Mutating a helical minibinder against a Pyricularia inhibitor I9 protein

The surface that this binder covers on the inhibitor I9 domain-containing protein of Pyricularia is built from helices, strands and loops, and mixes hydrophobic side chains with charged ones. The binder has 67 residues and lays its first helix across this surface, with a few contacts from its second. All structures and effects described here come from a structure prediction model, not from experiment, and real binding may differ.

Target sequence: MKATVLAYFFTFALVTDTVAAGRVVLPKQVFIGTAVDPQSISTSGGFPGTEPVATTSSYESAKEVALKERDAIKASDAYVYVINTGLLGDHLQDIHSTFSRTGGPKRIYKDQWTSDIGIRTDYLVKVDVLKSNGRKVIVLPKDMSKQEPNHLSLSSPYYGKRLVWPLGSTSQTENGAGSSSGHVGIQIE

Starting binder sequence: MKITLRRYFKLRRLYFFSLAHYFYLQLLDAAASGDEEKIAEIYEEFRREYREALRFFRELYRENFGQ

A model of the two together, with the target as the first chain:
């Protein structure tokens, strides 16, 4: 069933929503790990909410993703974006908890927190830059626009292309206009 | 389970996004190692799970709003 299927609208004055039981305690911070550099994120005004924005409550999980993205695109640096959850509030969803009670599909990471709105740069606390030499450098939100783009090896599949978050989006492939077979895709072959 | 139509579409959007994200991360691991056979397996599994999710949300819609 595609997201374009016609939806029916009903007045809910008589229907109670039992799925929304209980409040979930928000983590104080969430993280996004990526190879997309702070200058590129700053140019976009943050992480645009045209699609949900995947975050994690685990710094180590975000770091692992950032390093894997870096290696997959043969870039020099990896980044962990640190996000204050205070401005996200109820837009930040504990996806595992949301679906674990329905008995539905279970291919969801336990520590995943997904925002249904974009994450603006003023929601950021800092960016941890994981340099190729193993050093960690802290970049403040006010300095993101001053950062150099991530350096790509000549053998990178993204060499000569501007990086746009999320990595592997349709804007980078010029493929799948109107397609949404996944929020993010790596070109395979 | 009784949910609003608005919440139904919100849950559906969030689930399909989360499913795609899960398999994206699996592909990152395979791409880093250059394992072509694993990439093909991940893509096959994603396709299978996508169809299962479609069935789940079709059933959820029918249960809450009728056919």

Each design is compared with its parent, the best design so far. Mutated residues always belong to the binder.

The first design changes tyrosine 50 to lysine, at a position in the second helix with no steady target contact. The result is a predicted gain, and this design becomes the parent. Lys50 makes no lasting contact either. The binder shifts on the target, but the contacts at this position do not explain the gain.

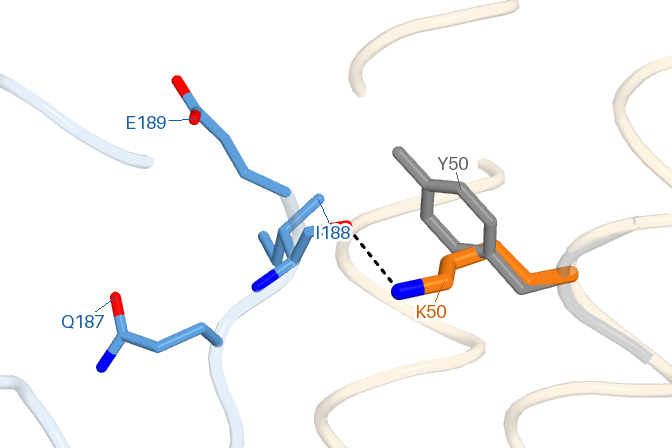
Tyrosine 50 (gray, old binder overlaid on the new pose) to lysine (orange), with target Gln187, Ile188 and Glu189 in blue. These views use one predicted model apiece and draw its polar contacts as dashes; the text goes by what most predictions agree on, which may be fewer bonds.

The next design combines arginine 13 to glutamine, leucine 14 to methionine and phenylalanine 56 to valine. In the parent, Arg13 hydrogen bonds to the backbone of target Thr50 and rests on Pro52. Leu14 lies among target Pro52, Gln93, Ile95, Phe99 and Thr114, while Phe56 meets target Tyr8 and Phe12. Predicted affinity is lower, and the parent is kept. Gln13 retains only Pro52, Met14 loses Ile95 and Phe99, and Val56 has no steady partner. Glutamine may be too short to reach the loop backbone, although no one mutation can be blamed.

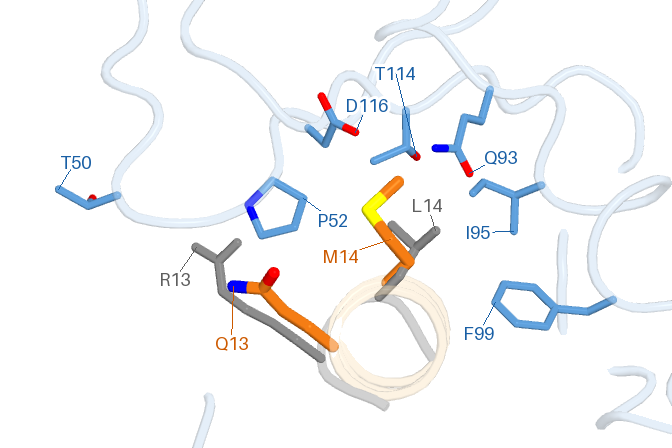
Leucine 14 to methionine and arginine 13 to glutamine, with target Thr50, Pro52, Ile95 and Phe99.

Lysine 10 to arginine alters a residue that forms a salt bridge with target Asp116. The mutation is predicted to be neutral and is not retained. Arg10 makes the same bridge, suggesting that either positive side chain suits this carboxylate.

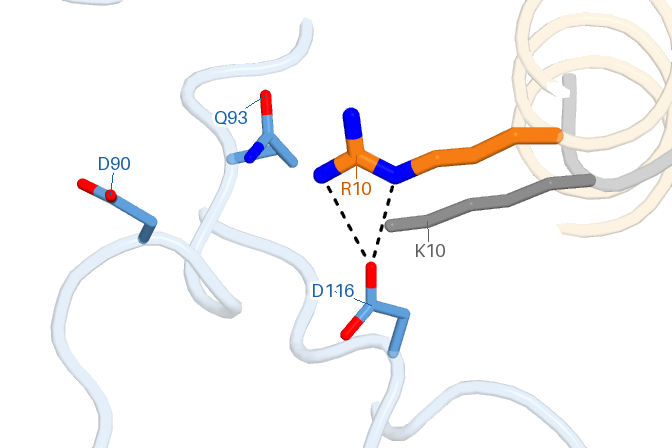
Lysine 10 to arginine, with target Asp90, Gln93 and Asp116.

Tyrosine 15 to arginine replaces a first-helix ring that lies against target Phe99. Predicted binding is improved, and the mutation is carried forward. Arg15 still contacts Phe99, while binder Asp29 loses its packing against target Lys68. A guanidinium group can interact favorably with an aromatic face, which may contribute, but the contacts alone do not establish the cause.

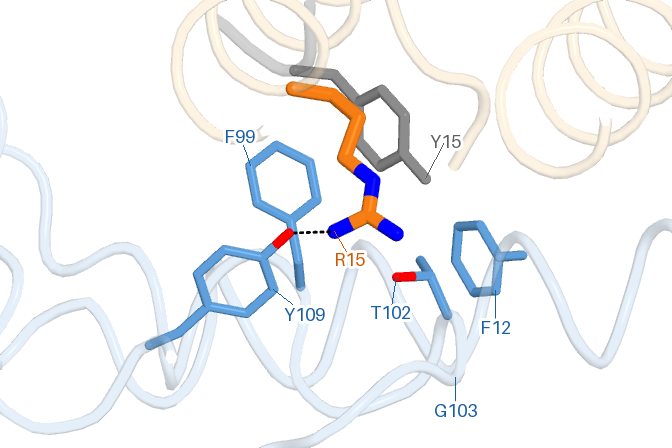
Tyrosine 15 to arginine, with target Phe99, Thr102 and Gly103.

Three first-helix mutations follow: serine 18 to threonine, phenylalanine 23 to alanine and alanine 31 to isoleucine. Ser18 only grazes target Ile95 and Gln112, and the other two have no steady contact. This design is a better predicted binder and becomes the parent. Thr18 packs against target Tyr109 and shares a backbone hydrogen bond with it, Ala23 brushes target Ile188, and Ile31 reaches target Ala72. Binder Tyr24 also gains target Gly168. The larger, branched side chains at 18 and 31 plausibly fill unused space, though their contributions cannot be separated from that of Ala23.

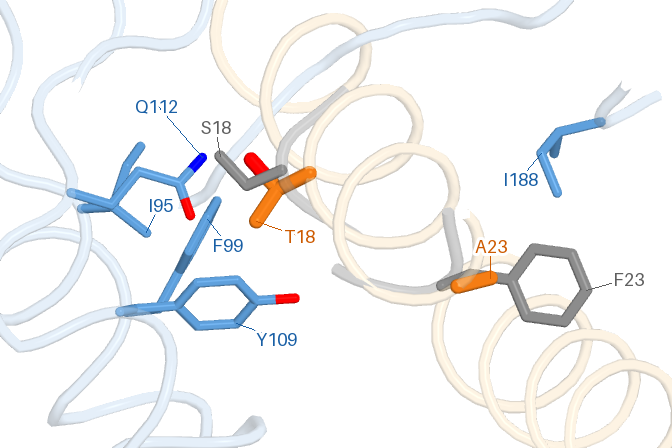
Serine 18 to threonine and phenylalanine 23 to alanine, with target Ile95, Tyr109 and Ile188.

Lysine 10 to arginine now returns alongside leucine 27 to serine and aspartate 29 to proline. Lys10 pairs with target Asp116, Leu27 touches target Ile188, and Asp29 packs against target Lys68 and forms a salt bridge with it. The combination is predicted to be beneficial, and all three mutations pass into the parent. Arg10 keeps its bridge and adds a hydrogen bond to the backbone of target Asp90. Ser27 leaves the interface, Pro29 stays against Lys68 without the charge pair, and binder Ala32 meets target Asp71. Proline tends to bend or end a helix, so it may reseat this segment, but the gain belongs to the set as a whole.

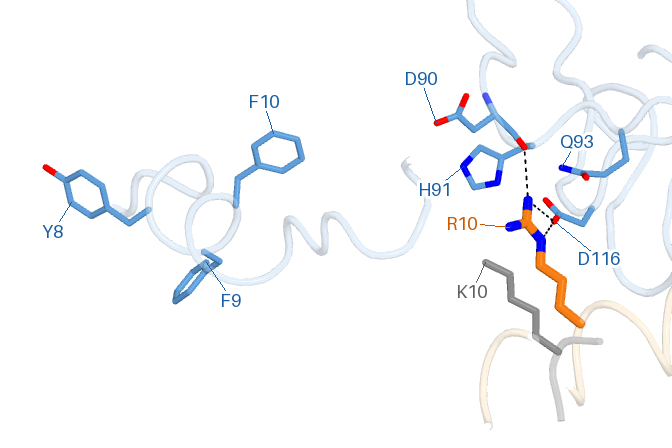
Lysine 10 to arginine, with target Asp90, His91, Gln93 and Asp116.

The following design changes arginine 10 to lysine, tyrosine 22 to methionine and phenylalanine 56 to lysine. Arg10 holds target Asp90 and Asp116, Tyr22 lies against target Arg107 and Tyr109 and hydrogen bonds to the former, and Phe56 now touches target Gly103. Predicted binding is essentially unchanged, so the parent stays. Lys10 keeps Asp116, Met22 keeps Tyr109, and Lys56 skims Gly103. The hydrogen bonds to Asp90 and Arg107 therefore appear dispensable in this combination.

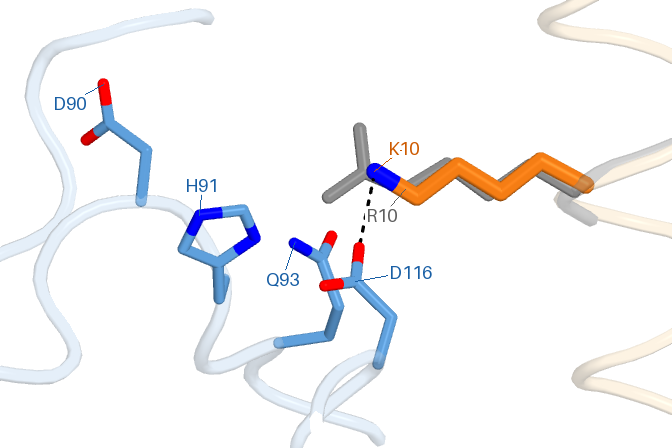
Arginine 10 to lysine, with target Asp90, His91 and Asp116.

Arginine 13 to glutamine is next joined by leucine 14 to alanine and phenylalanine 56 to methionine. In this parent, Arg13 bonds to the backbones of target Gly49 and Thr50 and rests on Pro52. Leu14 contacts target Gln93, Ile95, Phe99 and Thr114, and Phe56 contacts target Gly103. A large predicted loss follows, and the design is dropped. Gln13 loses both hydrogen bonds, while Ala14 and Met56 make only glancing contacts. Losing the grip on the loop while removing most of the neighboring side chain is a likely cause.

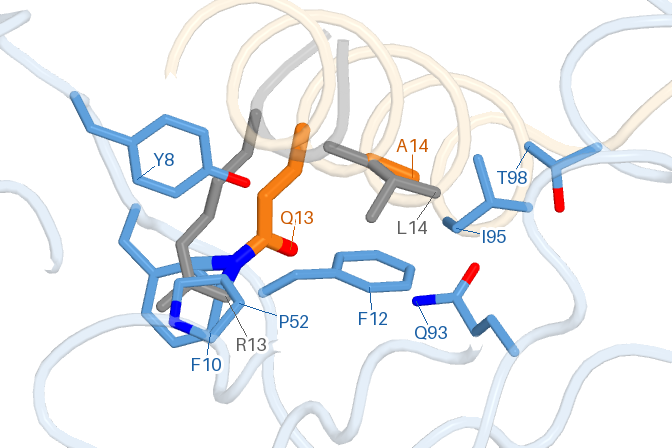
Leucine 14 to alanine and arginine 13 to glutamine, with target Pro52, Gln93 and Ile95.

In the second helix, phenylalanine 46 to methionine, arginine 47 to serine and glutamate 49 to aspartate are made together. Only Glu49 has a steady partner, through a salt bridge to target Arg107. Predicted affinity is about the same, and none is adopted. Asp49 preserves the bridge and the other two remain outside the interface, which probably explains why little changes.

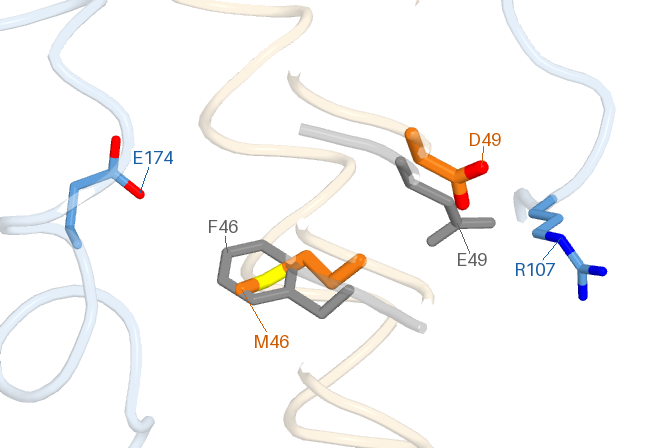
Phenylalanine 46 to methionine and glutamate 49 to aspartate, with target Arg107 and Glu174.

Another design carries phenylalanine 17 to tyrosine, leucine 28 to valine and glutamate 45 to histidine. Phe17 sits among target Glu51, Pro52, Ala54 and Thr114, Leu28 lies on target Lys68 and Glu69, and Glu45 only brushes target Arg107. It is a much poorer predicted binder and is set aside. The model cannot place it reliably, so there are no new contacts from which to assign a cause.

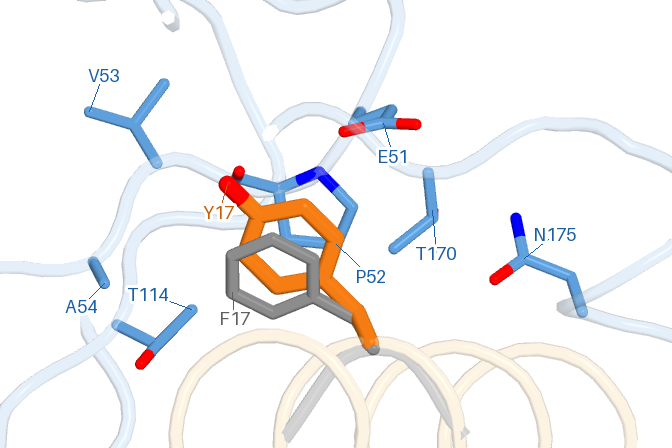
Phenylalanine 17 to tyrosine, overlaid on the parent's pose, with target Glu51, Pro52, Ala54 and Thr114.

Phenylalanine 16 to serine, glutamate 45 to tyrosine and lysine 50 to asparagine come next. Phe16 has no steady target contact, Glu45 grazes target Arg107, and Lys50 grazes target Ala177 and Ser179. Predicted binding is sharply reduced, and the parent is retained. No dependable arrangement of the complex emerges, and the parent's contacts do not account for the loss. One possibility is that these residues support the binder's own fold.

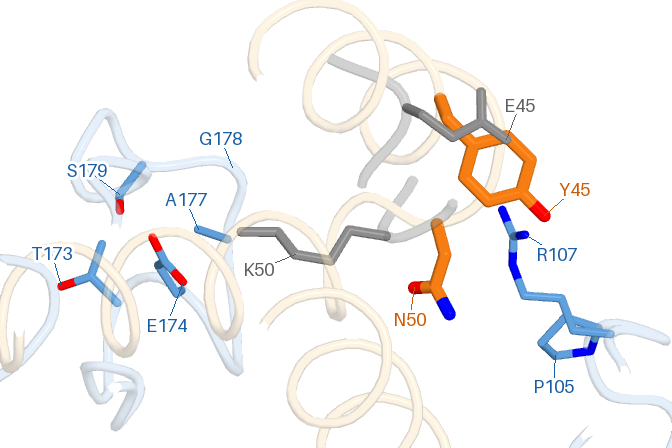
Lysine 50 to asparagine and glutamate 45 to tyrosine, overlaid on the parent's pose, with target Arg107, Ala177 and Ser179.

The next design changes arginine 13 to histidine, tyrosine 24 to serine and isoleucine 31 to leucine. Arg13 holds the target loop at Gly49 and Thr50. Tyr24 hydrogen bonds to target Glu69 and touches Gly168 and Val184, and Ile31 contacts target Ala72 and Val184. Predicted affinity is far lower, and the mutations are discarded. The binder's placement is uncertain, but histidine and serine are both shorter than the residues they replace and may fail to reach the same partners.

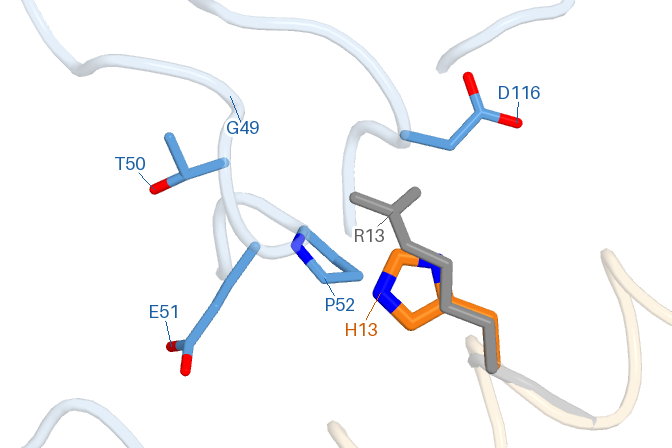
Arginine 13 to histidine, overlaid on the parent's pose, with target Gly49, Thr50 and Pro52.

Leucine 28 to isoleucine, made alone, changes the side chain resting on Lys68 and Glu69 of a target helix. It is predicted to be deleterious, so leucine stays. Ile28 touches the same two residues, but binder Ala32 moves from target Asp71 to Ala72, and binder Ile31 picks up target Ile186. Because the two side chains are isomers, shape is the likely cause: isoleucine branches closer to the backbone and may fit less well between the helices.

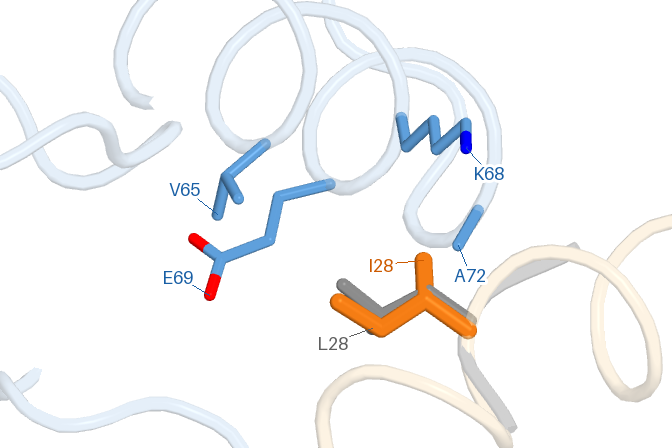
Leucine 28 to isoleucine, with target Val65, Lys68, Glu69 and Ala72.

Phenylalanine 17 to tyrosine is then combined with glutamate 45 to arginine and lysine 50 to arginine. Phe17 occupies the site around target Pro52 and Ala54, while the other two touch the target only lightly. There is no clear predicted gain or loss, and the parent stands. Tyr17 keeps the ring's contacts, adds target Thr170, and hydrogen bonds to the backbones of Pro52 and Ala54. Arg45 has no steady partner, and Arg50 skims target Ala177. Tyrosine thus seems to fit, so the earlier loss with Tyr17 probably involves Val28, His45 or the combination.

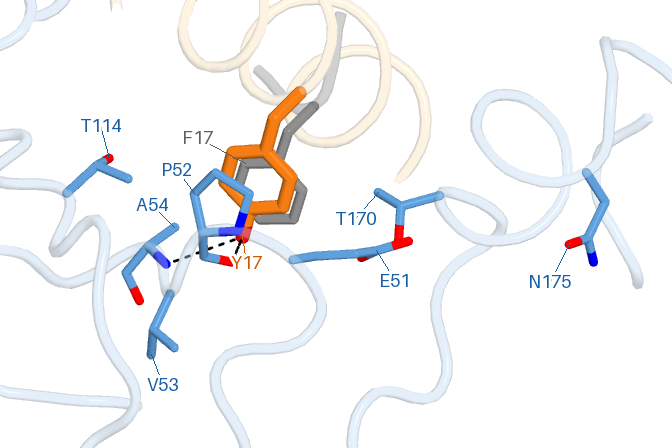
Phenylalanine 17 to tyrosine, with target Pro52, Ala54, Thr114 and Thr170.

Arginine 6 to tyrosine, arginine 13 to phenylalanine and alanine 32 to isoleucine form the next design. Arg6 has no steady target contact, Arg13 bonds to target Gly49 and Thr50, and Ala32 touches target Asp71. The predicted loss is large, and the design is not kept. The complex is too uncertain to interpret, although a phenylalanine side chain cannot donate the hydrogen bonds of Arg13, which may contribute.

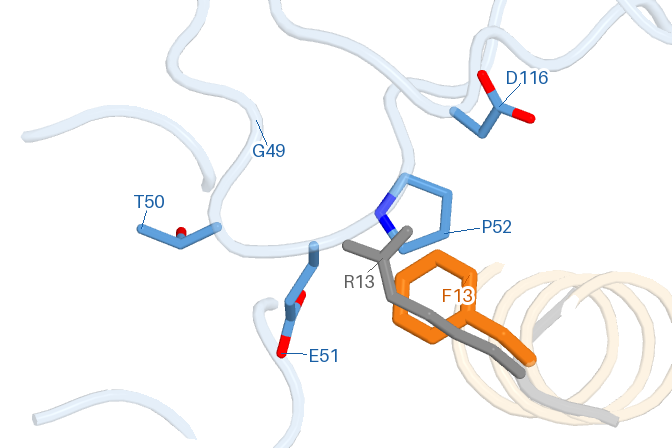
Arginine 13 to phenylalanine, overlaid on the parent's pose, with target Gly49, Thr50 and Pro52.

Leucine 14 to isoleucine alters the residue lying against target Gln93, Ile95, Phe99 and Thr114. Predicted binding is about unchanged, and the parent remains. Ile14 trades those contacts for target Pro52 as the binder shifts. This suggests that a hydrophobic side chain of this size can serve without one exact set of partners.

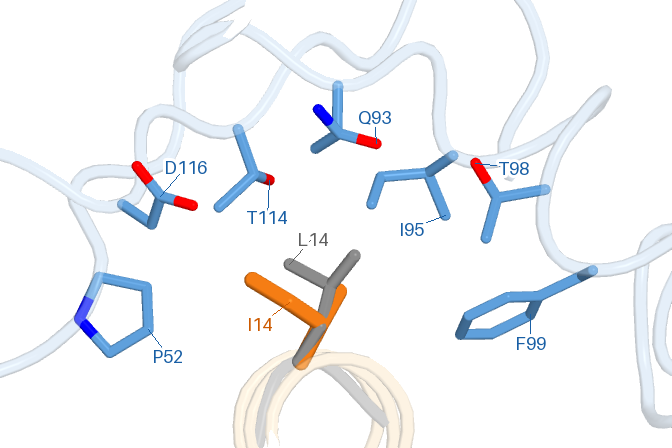
Leucine 14 to isoleucine, with target Pro52, Gln93, Ile95, Phe99 and Thr114.

Alanine 32 to glutamate changes a residue that touches target Asp71. This mutation is predicted to be neutral and is not carried forward. Glu32 lies against both Asp71 and Ala72 of the target. Its carboxylate may point toward solvent, avoiding repulsion from the aspartate.

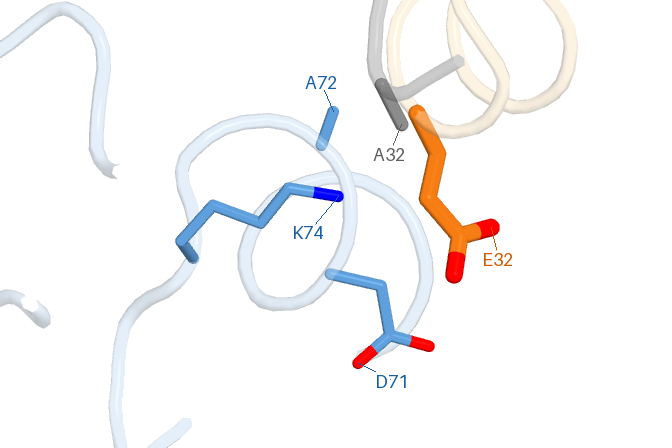
Alanine 32 to glutamate, with target Asp71, Ala72 and Lys74.

Phenylalanine 17 to lysine is tried with leucine 28 to isoleucine and alanine 32 to leucine. On the target, Phe17 contacts Glu51, Pro52, Ala54 and Thr114, Leu28 contacts Lys68 and Glu69, and Ala32 contacts Asp71. The design is a far poorer predicted binder and is rejected. The model finds no trustworthy placement for it. Ile28 is already unfavorable alone, and exchanging a flat ring for a flexible, charged chain at 17 may add to the cost.

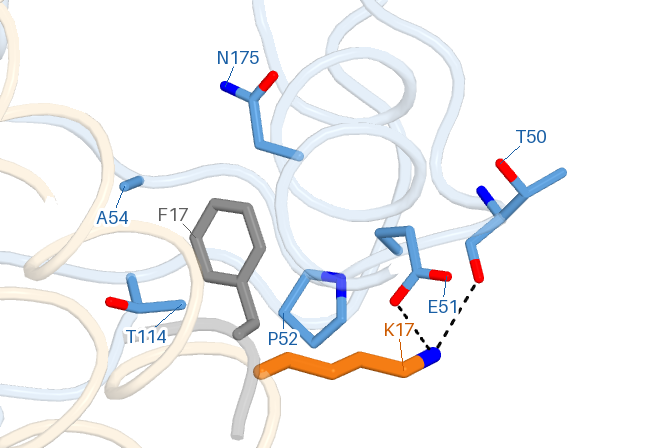
Phenylalanine 17 to lysine, overlaid on the parent's pose, with target Glu51, Pro52, Ala54 and Thr114.

The best design overall is the sixth, carrying Arg10, Arg15, Thr18, Ala23, Ser27, Pro29, Ile31 and Lys50. It is a far better predicted binder than the starting design, and its interface is modelled with confidence.

Final binder sequence: MKITLRRYFRLRRLRFFTLAHYAYLQSLPAIASGDEEKIAEIYEEFRREKREALRFFRELYRENFGQ

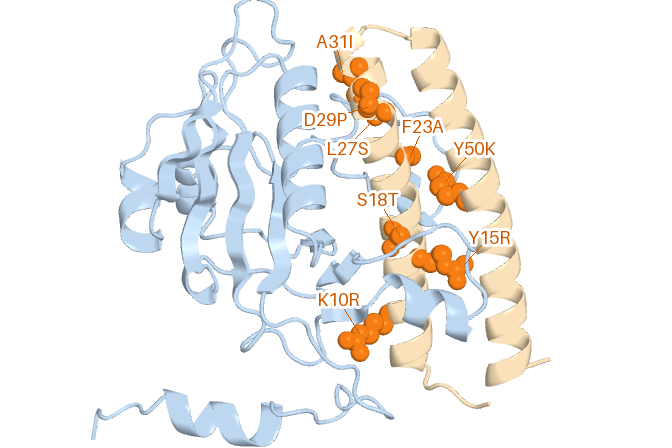
The final complex, with the target pale blue, the binder pale orange and the side chains that differ from the start as orange spheres.

The predictions favor a binder whose first helix carries the interface. Near its start, they favor a positive residue at 10 for target Asp116 and arginine at 13 for the backbone of target Gly49 and Thr50. Every design replacing Arg13 shows a predicted loss, though always with other mutations present. Leucine or isoleucine suits position 14, arginine is preferred to tyrosine at 15 beside target Phe99, and an aromatic ring suits position 17 against target Pro52 and Ala54.

Farther along, the favored binder places Thr18 against target Tyr109, Tyr24 against target Glu69, Leu28 against target Lys68 and Glu69, and Ile31 against target Ala72. Of these, only position 28 is tested alone, and Ala23, Ser27 and Pro29 are likewise supported only in combination. In the second helix, lysine is preferred to tyrosine at 50, and either acidic residue at 49 can pair with target Arg107. The predictions argue against isoleucine at 28 and, less directly, against valine there, small residues at 14 or 24, and lysine at 17. They also advise caution in changing positions 16, 45 and 50 together, even though these make little contact with the target.